Engineer: The target is a GntR family transcriptional regulator from Clostridia, possibly one domain of it: MLLRIEFESDIPIYMQIKNQIIEGIALGMLKEGDELPSIRQLASDFGINLHTVKKAYDILKDEGFLNVHRRKGYVVTKNATADDNFIESLKKEIHPILANAYCRGMTQDEILRICKEILEQFKNKV

The starting binder is a nanobody: DVQLVESGGGLVQPGGSLRLSCAASGFTSSLKIMGWFRQAPGKEREFIGAINVDSGKTFYAVSVKGRFTISRDNSKNTLYLQMNSLRPEDTAVYYCAAERNVIFVPNSPSIYWGQGTLVTVSS

Predicted starting complex, target first:
């Protein structure tokens, strides 16, 4: 996959890294067992602080998207689950997005069609 | 060491098609991802798309999705870019790229690059 950082974005750099890696997994660009670049390599390639990359990788590990292997470093895994806490957080994050779309006159069918279209991109399972 | 050589560039009319090739040689067995970038005059290098060498999974930039297709012939270590429905804005030098990591980072010194092949889309 391609990883980009927008330095002028309001989105923190560690969040940009985290979100793009999750998207890469969802799209099948990264698969279980894939070895990510080391924290040092990635930080050097972008000219950013090591702690920024470490923060992104550690969040991904804690959320079950990465494991740490002694010799391989950070490795993609499929241990992330949708427990009740995650589902509640997802509802809270989506709520303002849907309110905005509703106020702009979007129907339920239009919103669901967009959701289905995006999810269709993730049907590459292996 | 890995070497990449592009071919197949040229002049084509709008709406036309062109197929680019990239021959990979040297120590190619450790490559994890191969892809295409392009650079139009006066612009930054743009990602086009890539293929995961192990899985064969392809992915594309939004600007070319549905028009361009990436494929790879493993027996010949050759990467292809099939370009259809070409537009004047597709005019650029097209570069083959390869990486030993599954992630391309723009401007990373670990990326192997070809010399580029020019594609001109004009009437």
């Amino acid at each position: 996959m391609l990883l980009r950082i927008e330095f002028e974005s309001d989105i923190p750099i560690y969040m940009q890294i985290k979100n793009q890696i999750i998207e890469g997994i969802a799209l099948g660009m990264l698969k279980e067992g894939d070895e990510l670049p080391s924290i040092r390599q990635l930080a050097s390639d972008f000219g950013i602080n090591l702690h920024t990359v470490k923060k992104a990788y550690d969040i991904l590990k804690d959320e079950g998207f990465l494991n740490v292997h002694r010799r391989k470093g950070y490795v993609v895994t499929k241990n992330a689950t949708a427990d009740d806490n995650f589902i509640e957080s997802l509802k809270k994050e989506i709520h303002p997005i849907l309110a905005n779309a509703y106020c702009r006159g979007m129907t339920q069918d239009e919103i669901l069609r967009i959701c289905k279209e995006i999810l269709e991109q993730f049907k590459n399972k292996v | 060491d890995v070497q990449l050589v592009e071919s197949g560039g040229g002049l084509v009319q709008p709406g036309g098609s062109l197929r680019l090739s990239c021959a990979a040689s040297g120590f190619t067995s450790s490559l994890k991802i191969m892809g295409w970038f392009r650079q139009a005059p006066g612009k930054e290098r743009e990602f086009i798309g890539a293929i995961n060498v192990d899985s064969g999974k392809t992915f594309y930039a939004v600007s070319v999705k549905g028009r361009f297709t990436i494929s790879r012939d493993n027996s010949k270590n050759t990467l292809y870019l099939q370009m259809n429905s070409l537009r004047p804005e597709d005019t650029a030098v097209y570069y083959c790229a390869a990486e030993r990591n599954v992630i391309f980072v723009p401007n990373s010194p670990s990326i192997y690059w070809g010399q580029g092949t020019l594609v001109t889309v004009s009437s």

How does it sit?

Analyst: Mostly through CDR3. Numbering sequentially along each chain, binder Val102 and Phe104 form backbone hydrogen bonds with the target's N-terminal loop, at Met1 and Leu3. Binder Ile103 lies against target Leu3 and Pro37, while binder Val105 meets the helix carrying Asp45 and Phe46. Framework Phe47 and CDR2 Phe59 also touch the N-terminal loop. Every structure and effect here is computed, with nothing measured in a lab.

Engineer: What does D54S in CDR2 do, with V105S and P109E in CDR3?

Analyst: This mutant is predicted to destabilize the complex. Binder Ser105 keeps valine's contact with target Phe46 but loses Asp45, and position 54 loses a marginal touch on target Lys31. Binder Glu109 puts an acid near target Asp45. Lost packing or repulsion could be responsible.

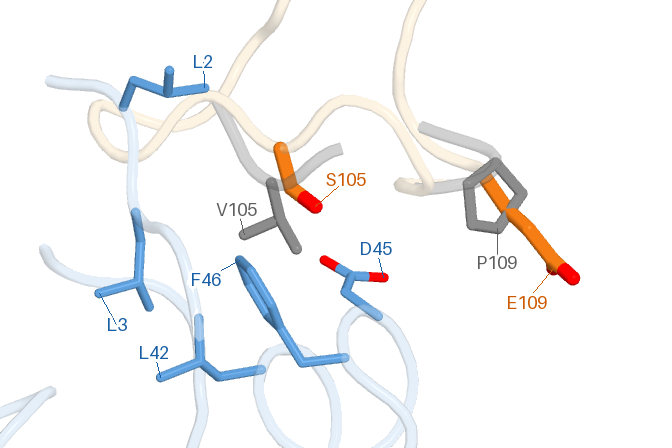
V105S and P109E near target Asp45 and Phe46, with old side chains gray, new ones orange and target residues blue. Only one of the repeated predictions is pictured each time, with dashes for its possible hydrogen bonds; the text goes by what most predictions agree on, which may be fewer bonds.

Engineer: What about I103L, V105F and I111A, all in CDR3?

Analyst: The predicted effect is strongly negative, with no reliable binding arrangement. Positions 103 and 105 both rest on the target in the baseline, unlike 111, so reshaping them may spoil the fit.

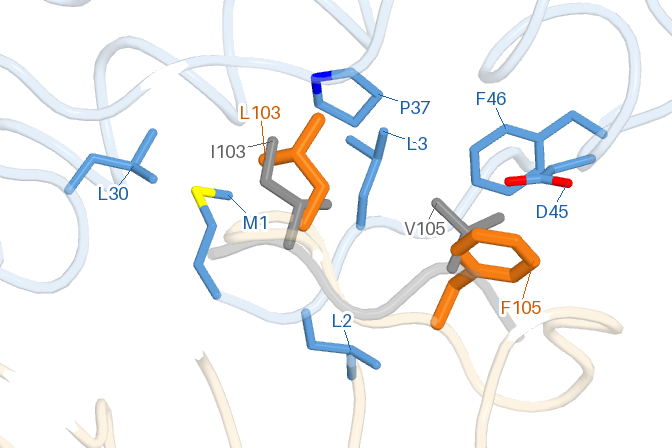
I103L and V105F with target Leu3, Pro37, Asp45 and Phe46.

Engineer: And I103L alone?

Analyst: It is predicted to destabilize the complex. Leucine keeps target Pro37 and reaches Met1, Leu30 and Leu36, but gives up Leu3. Which residues it touches may matter more than how many.

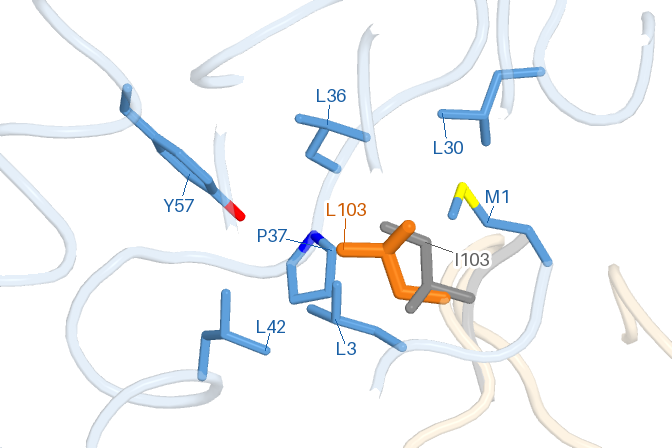
I103L among target Met1, Leu3, Leu30, Leu36 and Pro37.

Engineer: How do E99D, V105A and N107R in CDR3 fare?

Analyst: They are predicted to destabilize the complex greatly, leaving its geometry uncertain. Of the original residues, only Val105 steadily touches the target. Alanine may be too short to cover target Asp45 and Phe46, but that edit isn't isolated.

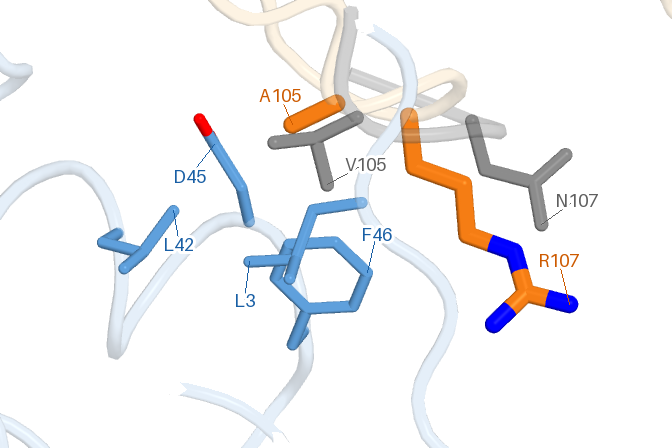
V105A and N107R near target Leu42, Asp45 and Phe46.

Engineer: What about S55W in CDR2, with I103F and F104M?

Analyst: The predicted effect is positive, and all three enter the baseline. Binder Phe103 keeps target Leu3 and Pro37 and adds Met1, Ile21, Leu30, Leu36 and Leu42, apparently filling a hydrophobic pocket. Binder Trp55 lies against target Lys31, which serine only grazes, and binder Met104 preserves the backbone bonds. Pocket filling is a plausible cause, though the credit belongs to the set.

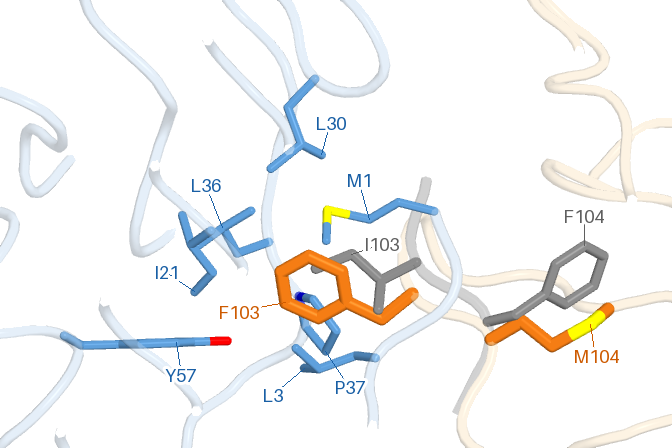
I103F and F104M with target Met1, Leu3, Ile21, Leu30, Leu36 and Pro37.

Engineer: What does N52P do in CDR2?

Analyst: It is predicted to destabilize the complex. Asparagine's faint contact with target Met29 disappears, and binder Met104 comes away from target Leu2. Proline restricts the backbone, so it may distort the loop.

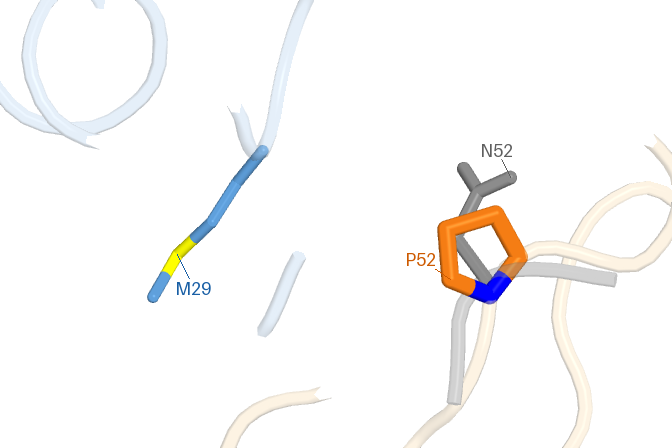
N52P beside target Met29.

Engineer: And F59L, with S108T and S110Y in CDR3?

Analyst: The predicted effect is strongly negative, and the binder has no dependable placement. In the baseline, binder Phe59 touches target Met1, Leu2 and Met29, while binder Ser108 hydrogen-bonds to target Asp45 with Ser110 nearby. Enlarging both serines may crowd that helix.

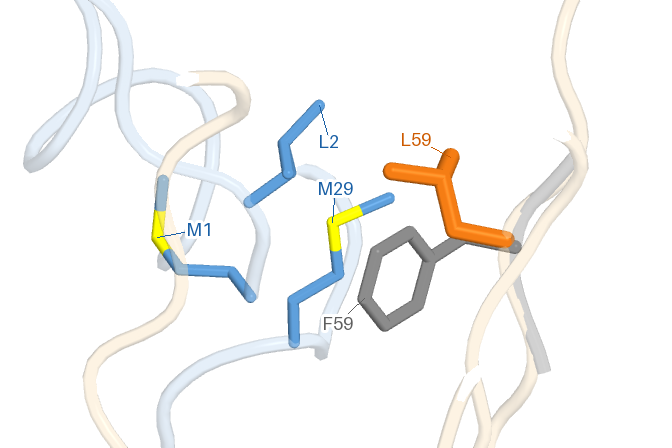
F59L overlaid on the baseline's pose, with target Met1, Leu2 and Met29.

Engineer: How about S110N?

Analyst: Its predicted effect is negative. Asparagine turns a glancing contact with target Asp45 into a hydrogen bond, and binder Lys57 gains target Gly28. These contacts don't explain the loss.

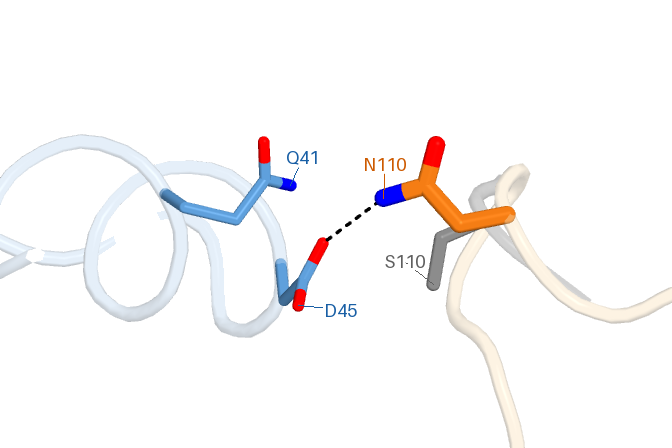
S110N near target Gln41 and Asp45.

Engineer: And M104L?

Analyst: The predicted effect is neutral, so methionine stays. Leucine keeps the backbone bonds to target Met1 and Leu3 and the packing against Leu2, though binder Ile33 loses its packing on Met1. Position 104 seems to work largely through its backbone.

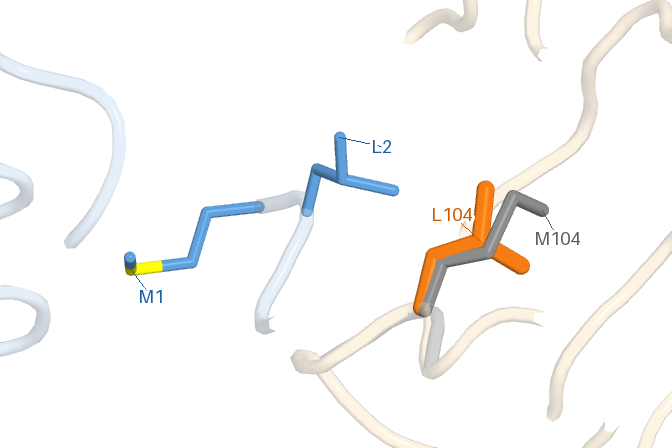
M104L beside target Met1 and Leu2.

Engineer: What does P106D do in CDR3?

Analyst: It is predicted to destabilize the complex severely, and no trustworthy arrangement emerges. Proline rests against target Leu2 and Arg4. Aspartate could in principle pair with that arginine, but proline's rigidity and nonpolar ring probably matter more.

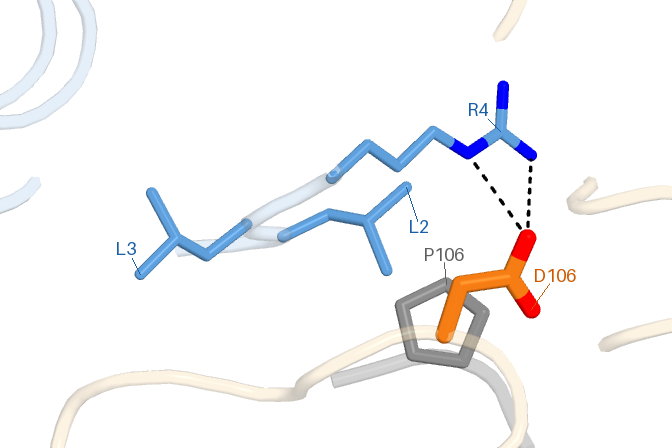
P106D with target Leu2, Leu3 and Arg4.

Engineer: What about N101V, M104T and S110R in CDR3?

Analyst: The predicted effect is strongly negative. The original residues touch target Pro37, the N-terminal loop and, faintly, Asp45, respectively. The mutant's placement is too uncertain to show which change hurts.

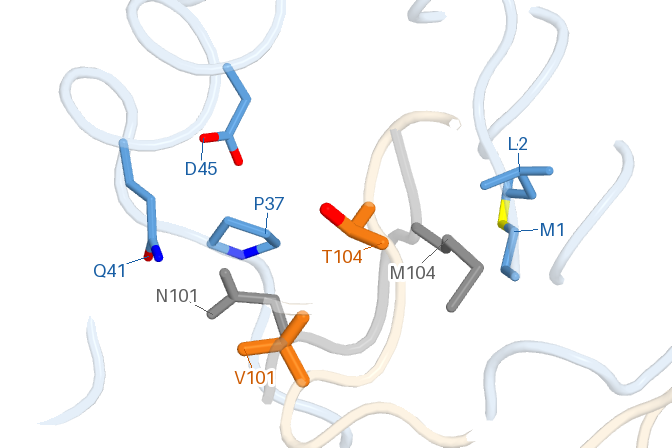
M104T and N101V with target Met1, Leu2, Pro37 and Gln41.

Engineer: And W55H?

Analyst: It is predicted to stabilize the complex and joins the baseline. Both rings lie against target Lys31, so that contact doesn't explain the gain. Smaller, more polar histidine may better suit the charged surroundings.

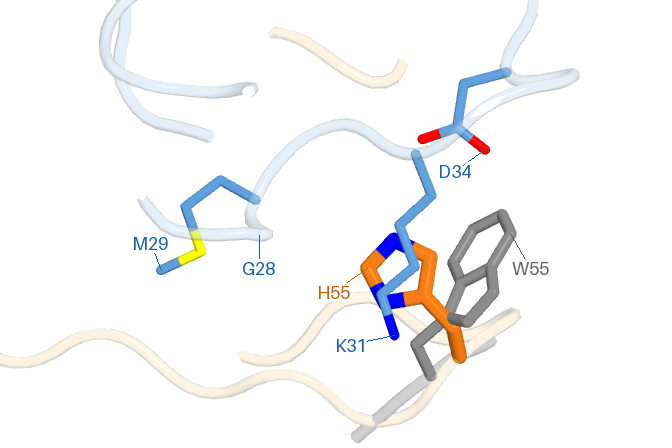
W55H near target Lys31 and Asp34.

Engineer: How do F103K, M104F and V105Y fare?

Analyst: They are predicted to destabilize the complex greatly, with no credible docking. Lysine would put a charge in the nonpolar pocket that binder Phe103 fills, which is probably costly. Tyrosine may also crowd target Asp45 and Phe46, while M104F restores the starting residue.

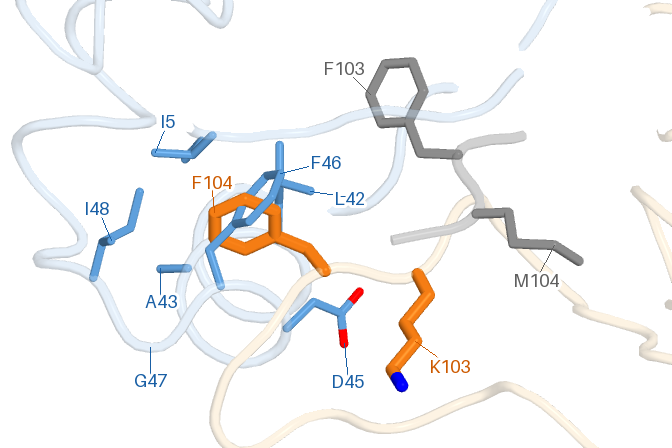
F103K and M104F overlaid on the baseline's pose, with target Ile5, Leu42, Asp45 and Phe46.

Engineer: What about F103P?

Analyst: The predicted effect is strongly negative, leaving the binding mode unresolved. Proline lacks phenylalanine's reach toward target Ile21 and Leu42, and may bend the backbone its neighbours use for hydrogen bonding.

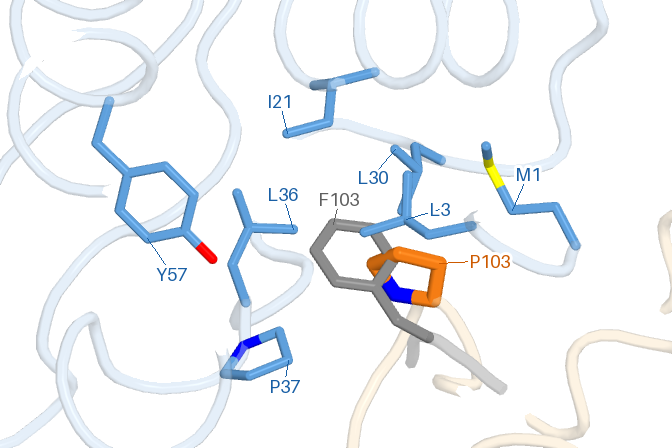
F103P among target Leu3, Ile21, Leu30, Leu36 and Pro37.

Engineer: And I33E in CDR1, with F59D and S108A?

Analyst: This mutant is predicted to stabilize the complex and becomes the baseline. Binder Glu33 hydrogen-bonds to the backbone of target Met1, which isoleucine only brushes. Binder Asp59 keeps target Met29, touches Met1 and bonds to the backbone of Leu2. Binder Ala108 loses serine's bond to target Asp45, but binder Ser110 gains one, while binder Glu99 brings a like charge close. The new bonds to the target backbone may drive the gain, though no edit is isolated.

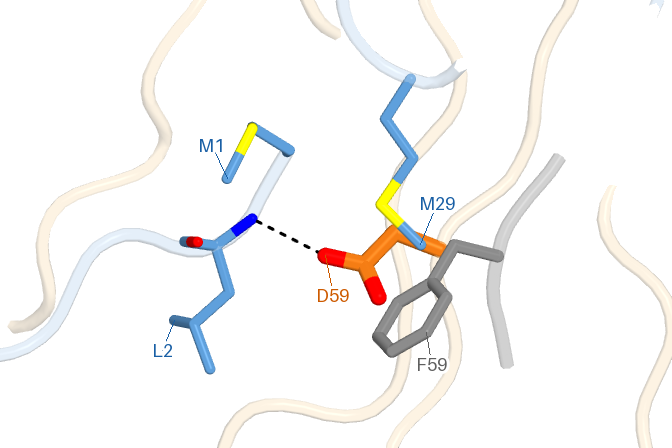
F59D with target Met1, Leu2 and Met29.

Engineer: What does N101L do?

Analyst: Its predicted effect is negative. Leucine keeps target Pro37 and adds Gln41, so lost contact isn't the explanation. A nonpolar group may be a poor neighbour for that polar side chain.

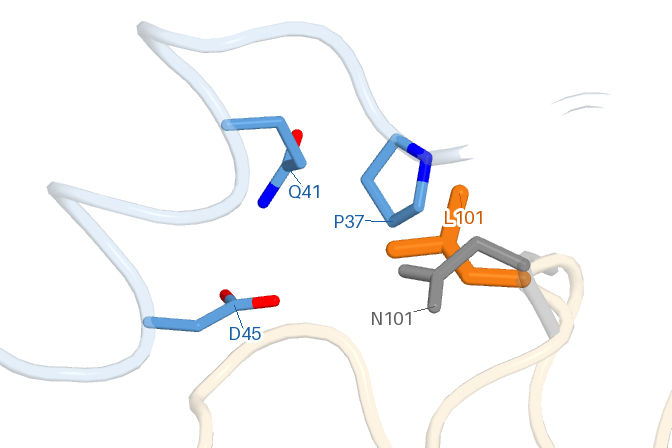
N101L near target Pro37 and Gln41.

Engineer: And V105E?

Analyst: It is predicted to destabilize the complex sharply. Glutamate keeps target Phe46 but leaves Asp45, plausibly through charge repulsion. The disturbance spreads: binder Met104 gains packing on target Leu2 but loses its backbone bond to Leu3, and binder Val102 and Pro106 lose target Leu36 and Leu2, respectively.

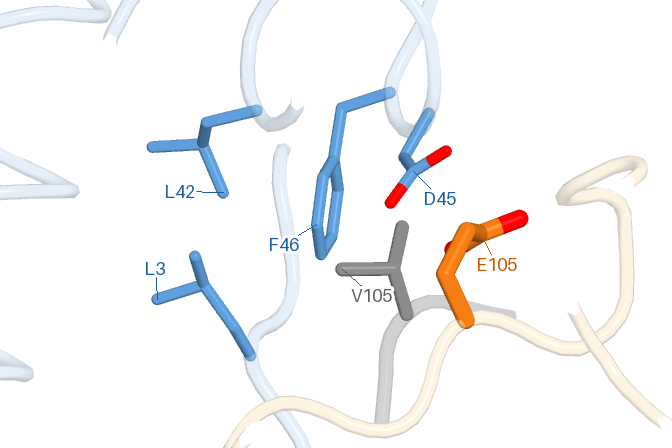
V105E with target Leu3, Leu42, Asp45 and Phe46.

Engineer: Which design is best overall?

Analyst: The one carrying I33E, S55H, F59D, I103F, F104M and S108A, whose predicted complex is far better than the starting one: DVQLVESGGGLVQPGGSLRLSCAASGFTSSLKEMGWFRQAPGKEREFIGAINVDHGKTDYAVSVKGRFTISRDNSKNTLYLQMNSLRPEDTAVYYCAAERNVFMVPNAPSIYWGQGTLVTVSS

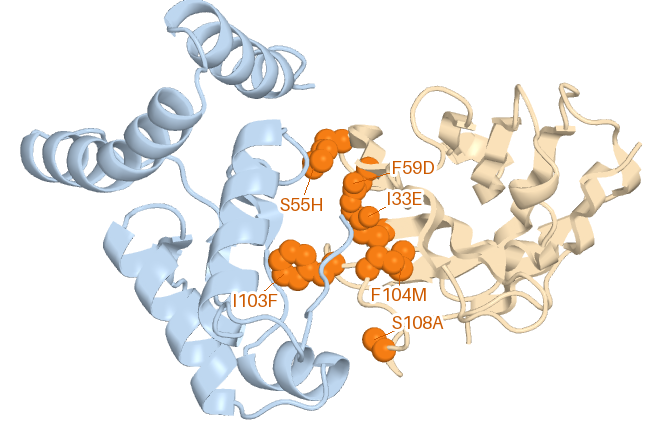
The whole final complex, with the target pale blue, the binder pale orange and side chains that differ from the start as orange spheres.

Engineer: What does this target want from a binder?

Analyst: The predictions favor a CDR3 whose backbone at 102 and 104 pairs with target Met1 and Leu3, with phenylalanine at 103 filling the hydrophobic pocket. Methionine or leucine serves at 104. They favor keeping valine at 105, proline at 106, asparagine at 52 and 101, and serine at 110. Around that core, they prefer histidine at 55 beside target Lys31 and Asp34 and, as a set with alanine at 108, acids at 33 and 59 bonding to the target's N-terminal backbone. They disfavor proline at 52 or 103 and acids at 105 or 106, and extra contacts at 101 or 110 bring no predicted benefit in these mutants.